The binder covers a patch on the DUF2314 domain-containing protein from the Bacillus cereus group, where aromatic and aliphatic side chains from strands and loops lie among mostly acidic neighbours. The binder is a 73-residue minibinder.

Target sequence: MYTLVDGLMQNKLHPETFEIPTKEELSSLRNGKIVKLGFEEEGKLTERMWVSIVEVGSDRSEFKGVLDNIPAQLDTVKYQDVIEFEAKNILAIFED

Starting binder sequence: MKVMEIKARASSYPDASTHMFAIRRALRRRGYPNARIVSFTARVVRGEREAEVGGEMKLRPFYNIYYTVIIED

The two are predicted to dock like this:
Amino acid sequence: MYTLVDGLMQNKLHPETFEIPTKEELSSLRNGKIVKLGFEEEGKLTERMWVSIVEVGSDRSEFKGVLDNIPAQLDTVKYQDVIEFEAKNILAIFED
Amino acid sequence: MKVMEIKARASSYPDASTHMFAIRRALRRRGYPNARIVSFTARVVRGEREAEVGGEMKLRPFYNIYYTVIIED
């Protein structure tokens, strides 16, 4: 089973080197926005991949999106899977 | 084979997944959703932009990425 990186925690542990979106940037998220998540499986390197948002929870703390990268090593998540995640998992926002 | 020029932007330094996502997205928009990417090069240019953070205007990095992509459709 995969897990998602807690970007907020990583930013707290490594504030100068692990950047995450600001609260202002996160407040702009809506369906159609694309965010980066870190996917982990035991014994494998973390894969940071892009997810297109299809659902934003009522308080903007929960999200659903569709994985828009093909994993290189991970076996428990596939291209176009629906991914459920929280704001703390968002590592970056894709710029158009 | 076709050669395409694609520009993308990112808020963090682009990794392999960013390159593949940006190129695939541009290909879809241009009518090549199923094309095979034979090869690509990426030129990354770091810039700065103003953004509001916690009520203050700050300079934040951003990256312009210039791809030359060879595809086979």

Every structure and binding outcome here is computed, and none is measured.

At the start, the binder's first helix lies across target I34, W50 and F94, with polar contacts to target K36, R48, D68, N69 and D96. The preceding loop and the second strand also reach the target. Each trial alters the working design, meaning the best design so far.

## Trial 1: E52M

E52M leaves the predicted stability of the complex about unchanged. Binder E52, on the second strand, only grazes target T22 and E24. Methionine rests against target E24, but this added contact brings no evident benefit, and the glutamate stays.

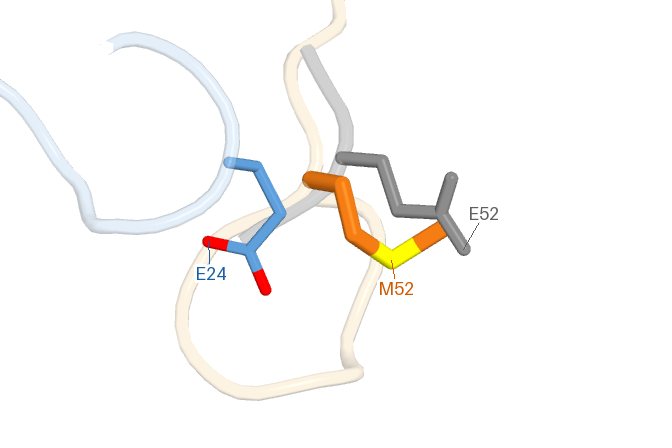
E52M beside target E24, with the old side chain in gray, the new one in orange and target residues in blue. Each close-up shows one of several predicted models, with close polar atoms joined by dashes; the text counts only contacts that most of the models share.

## Trial 2: D15G

The predicted affinity with D15G falls far below that of the working design. Binder D15, in the loop before the first helix, forms a salt bridge with target K36, while the glycine variant cannot be placed reliably on the target. Losing the charge is a likely cause, and a more flexible loop may add to the cost.

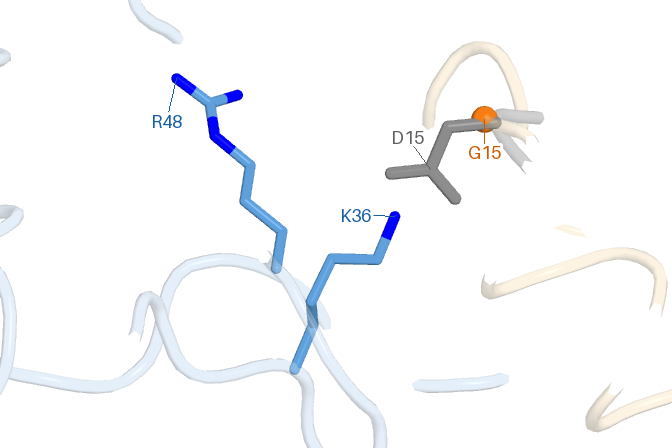
D15G laid onto the earlier design's pose, with target K36 and R48.

## Trial 3: D15Q

Set against the working design, D15Q underperforms by a wide margin in predicted binding. Glutamine can form hydrogen bonds, but it is neutral and longer than aspartate, and again no dependable pose emerges. Together with the glycine result, this suggests that target K36 needs a charged partner and that polarity alone is not enough.

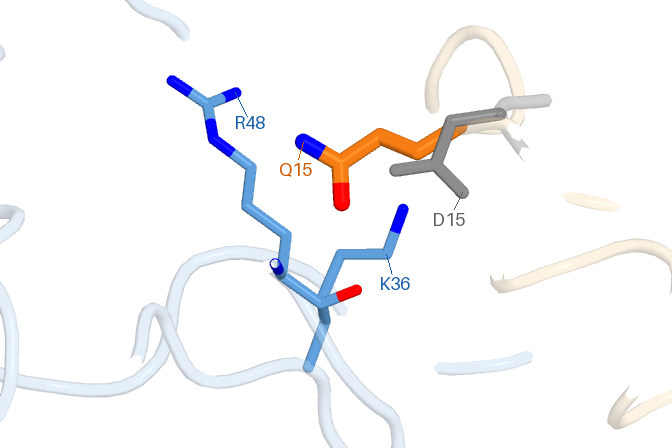
D15Q superimposed on the earlier design's pose, near target K36 and R48.

## Trial 4: E52D

Once E52D is introduced, the binder is predicted to be neither tighter nor weaker. The shorter acid still brushes target E24 but no longer reaches target T22. With methionine and aspartate both making little difference, binder position 52 appears peripheral, and the starting sequence remains the working design.

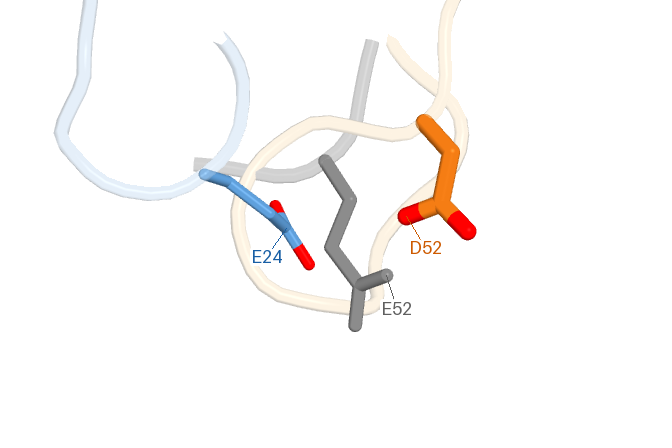
E52D next to target E24.

## Trial 5: R28M

The substitution under evaluation is R28M, and it gives a looser predicted binder than the working design. Binder R28, on the first helix, forms a salt bridge with target D68, whereas methionine finds no lasting contact. A long side chain apparently does little here without the positive charge, so arginine is retained.

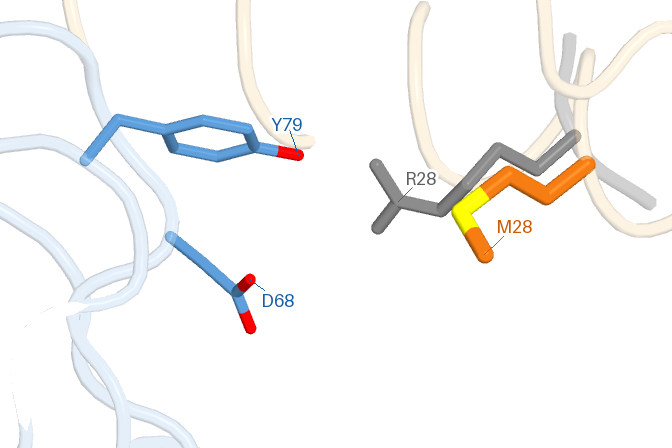
R28M with target D68 and Y79.

## Trial 6: S11R

The S11R variant is compared with the working design, and its predicted binding is superior. Binder S11, in a loop, hydrogen bonds to the backbone of target I93. Arginine instead lies against target E95 and forms a salt bridge with it, while binder T18 loses its hydrogen bond to target K36. Charge pairing on this acidic surface seems to outweigh the lost bonds, and S11R is carried forward.

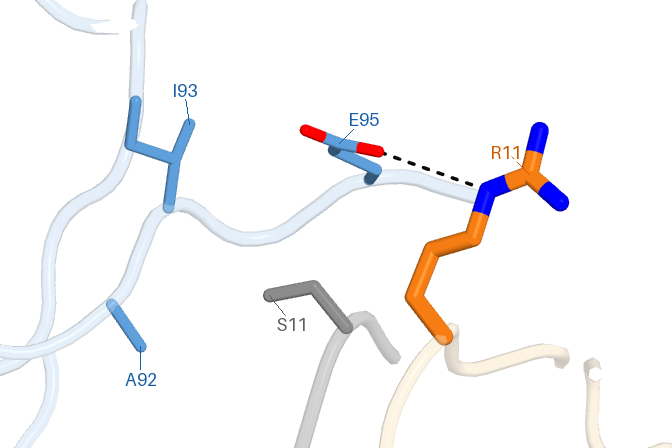
S11R beside target A92, I93 and E95.

## Trial 7: F21W

F21W greatly destabilizes the predicted complex. Binder F21, on the first helix, nestles among target I34, W50, D68 and F94. With tryptophan there is no trustworthy pose, plausibly because the larger ring does not fit the space that phenylalanine fills.

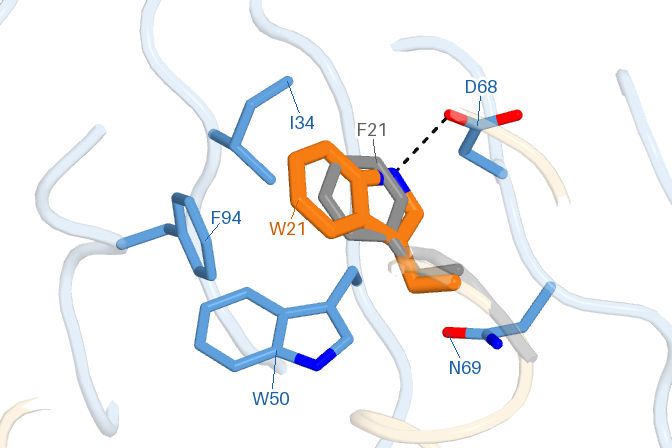
F21W among target I34, W50, D68, N69 and F94.

## Trial 8: S12N

The predicted affinity with S12N roughly equals that of the working design. Binder S12, a loop residue, has no persistent contact with the target, and asparagine merely skims target A92. So light a touch seems to add nothing, and serine stays.

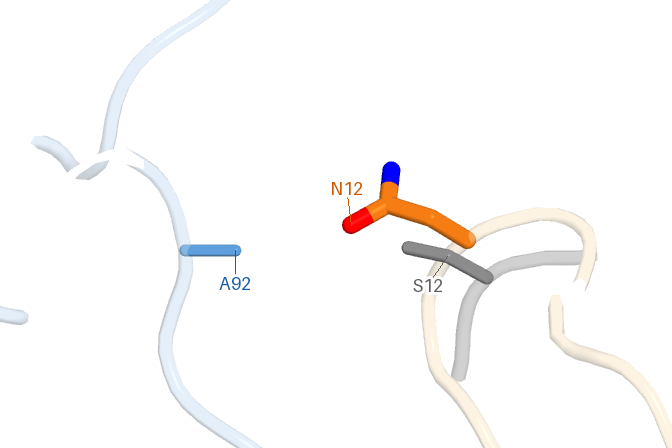
S12N near target A92.

## Trial 9: S17K

In predicted binding, S17K heavily underperforms the working design. Binder S17, early in the first helix, hydrogen bonds to the backbone of target R48, and its own backbone bonds to target N69. The lysine variant has no reliable placement. Such a close approach to the target backbone probably leaves no room for a long side chain.

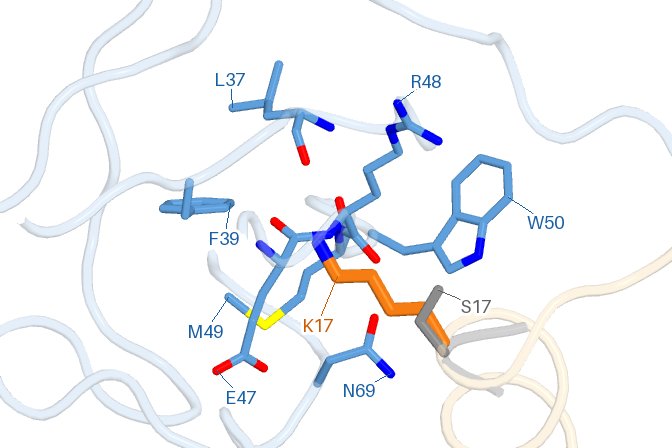
S17K laid onto the earlier design's pose, with target residues including R48, M49, W50 and N69.

## Trial 10: R60K

With R60K in place, the design becomes a tighter binder in the prediction. Binder R60, on the third strand, makes no steady contact, and lysine only just reaches target E19. Elsewhere, binder A22 regains the contact with target F94 that it has in the starting design, and binder F62 settles against target E95. The local contact does not explain the gain, which may be indirect. R60K joins S11R in the working design.

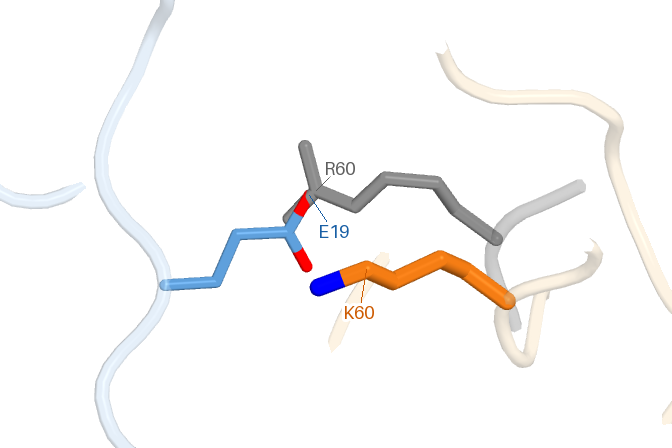
R60K near target E19, with the old binder laid onto the new pose.

## Trial 11: S12N

S12N is now evaluated alongside binder K60, and the result is a looser predicted binder than the working design. Where serine has no stable contact, asparagine grazes target E19 and A92, which hardly accounts for the loss. The same substitution is neutral in trial 8, so its effect may depend on the rest of the sequence. It is not kept.

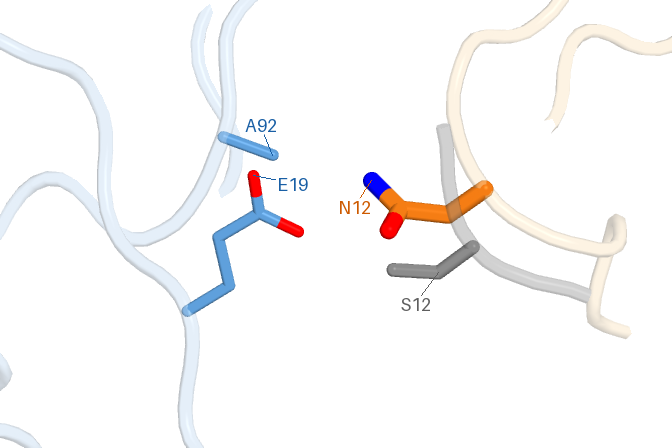
S12N with target E19 and A92.

## Trial 12: R25H

Compared with the working design, the R25H variant shows superior predicted binding. Binder R25, on the first helix, leans on target F94 and forms a salt bridge with target D96. Histidine keeps the first contact and replaces the second with a hydrogen bond.

Binder R29 now pairs with target D96, and binder R28 gains a hydrogen bond to target Y79, although binder R11 and F62 stop packing against target E95. The compact ring may let the nearby arginines engage more fully. R25H is carried forward.

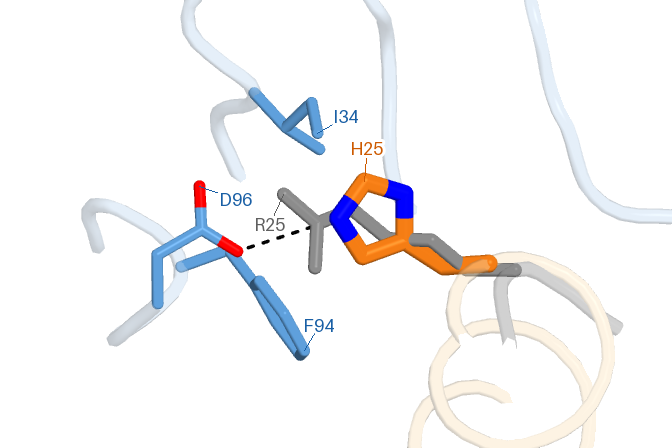
R25H beside target I34, F94 and D96.

## Trial 13: R11N

R11N destabilizes the modelled complex. In the working design, binder R11 now forms salt bridges with target E19, E25 and E95, whereas asparagine only brushes target I93 and E95. Binder R49 also switches its salt bridge from target E19 to target E95. A short, neutral side chain seems unable to serve this acidic cluster.

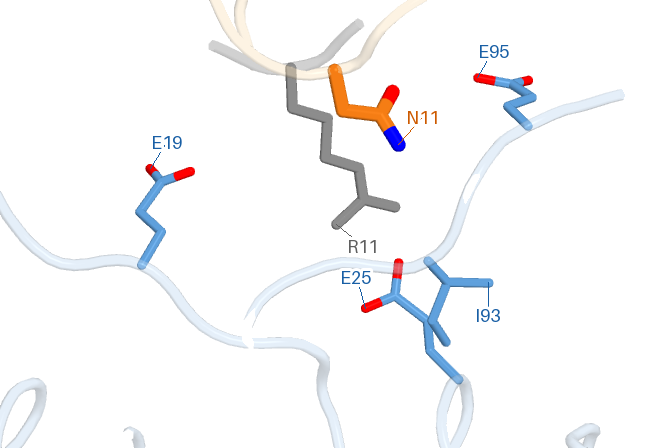
R11N with target E19, E25, I93 and E95.

## Trial 14: S17I

The affinity expected from S17I trails far behind that of the working design. Isoleucine presses against target N69, but the hydrogen bonds made by binder S17 are gone. Binder D15 also loses its salt bridge with target K36. Binder T18 loses both its packing against target W50 and its hydrogen bond to target K36, a bond that is present again in the working design. As with lysine, extra bulk and the missing hydroxyl probably unseat this end of the helix.

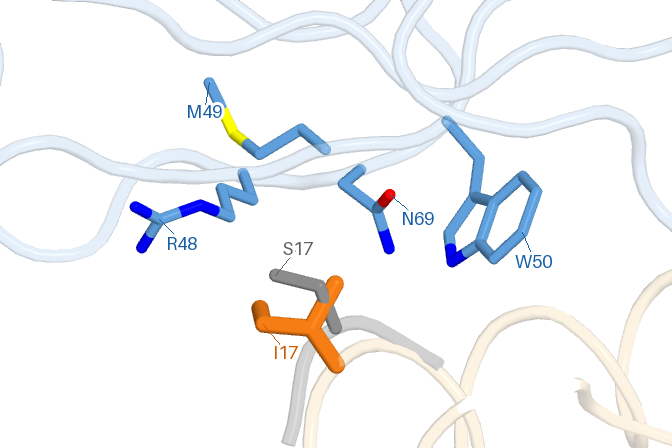
S17I against target R48, M49, W50 and N69.

## Trial 15: F21R

F21R stands far below the working design in predicted binding. Arginine still lies against target W50 and F94 and adds a salt bridge with target D68, but it gives up target I34 and the pose shifts. Hydrogen bonds are lost from binder S17, T18 and R28 to target N69, W50 and Y79, respectively. A new charge pair apparently cannot replace the fit of a phenyl ring in this largely hydrophobic site.

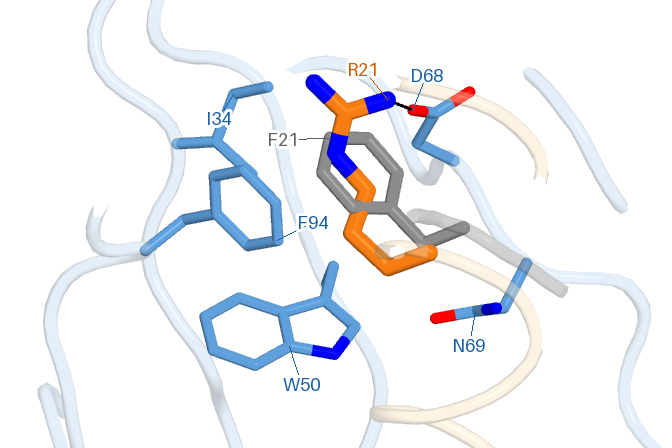
F21R among target I34, W50, D68, N69 and F94.

## Trial 16: A22L

Once A22L is introduced, the binder is predicted to be much weaker. Alanine and leucine both rest on target F94 from the first helix, so the differences lie elsewhere. Binder R9 loses its hydrogen bond to the backbone of target D96, and binder T18 its bond to target K36. Binder R11 gains packing against target E95 but loses its salt bridge with target E25. The larger side chain may act as a wedge that strains the surrounding contacts.

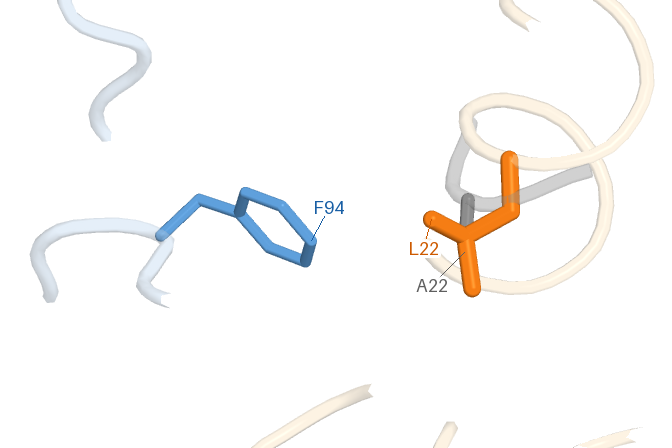
A22L against target F94.

## Trial 17: R11M

Here R11M is evaluated, and the resulting binder is predicted to hold the target more loosely than the working design does. Methionine lies along target E95 but cannot form arginine's salt bridges with target E19, E25 and E95. Binder K60 replaces binder R49 as a partner of target E19, and binder R9 loses its bond to the backbone of target D96. Taken with the serine and asparagine results, this suggests that position 11 needs charge as well as reach. Arginine stays.

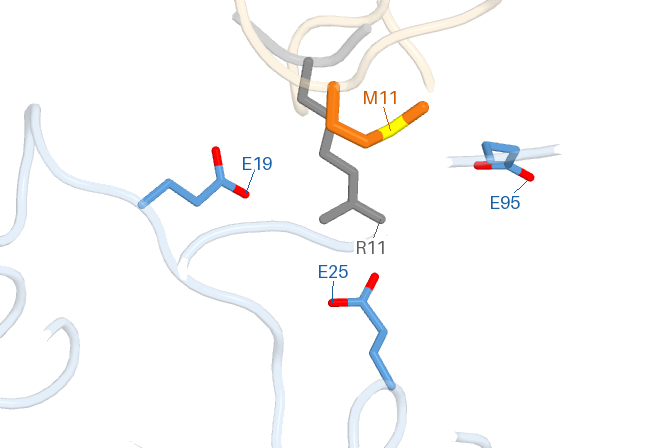
R11M with target E19, E25 and E95.

## What the predictions favor

The best design overall is S11R/R25H/R60K, reached in trial 12, and its predicted binding is far better than that of the starting design. Its interface is modelled with confidence.

Final binder sequence: MKVMEIKARARSYPDASTHMFAIRHALRRRGYPNARIVSFTARVVRGEREAEVGGEMKLKPFYNIYYTVIIED

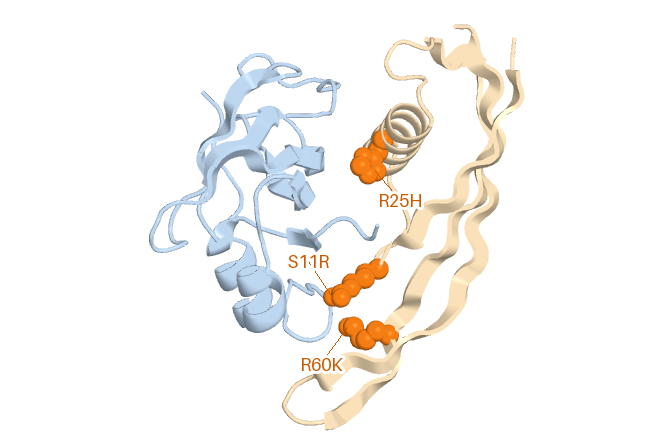
The whole final complex, with the target in pale blue, the binder in pale orange and the side chains that differ from the start as orange spheres.

The predictions favor a closely fitted first helix over target I34, W50 and F94. On the binder, that means phenylalanine at 21, a small residue such as alanine at 22, and histidine in preference to arginine at 25. The start of the helix is best served by small hydrogen-bonding residues, with binder S17 facing target R48 and N69, and binder T18 facing target K36 and W50.

Around this core, the predictions favor complementary charges: an acid at binder 15 for target K36, arginine at binder 28 for target D68, and arginine at binder 11 for target E19, E25 and E95. Binder R9, R29 and R49 add polar contacts, though, like binder T18, they are not varied. Lysine is preferred to arginine at binder 60 for unclear reasons, and binder 52 tolerates both replacements tried.

The changes to avoid on the binder are extra bulk at 17, 21 or 22, loss of charge at 11, 15 or 28, and asparagine at 12 alongside K60. A new local contact is not predicted to help when it comes at the cost of the helix's close fit.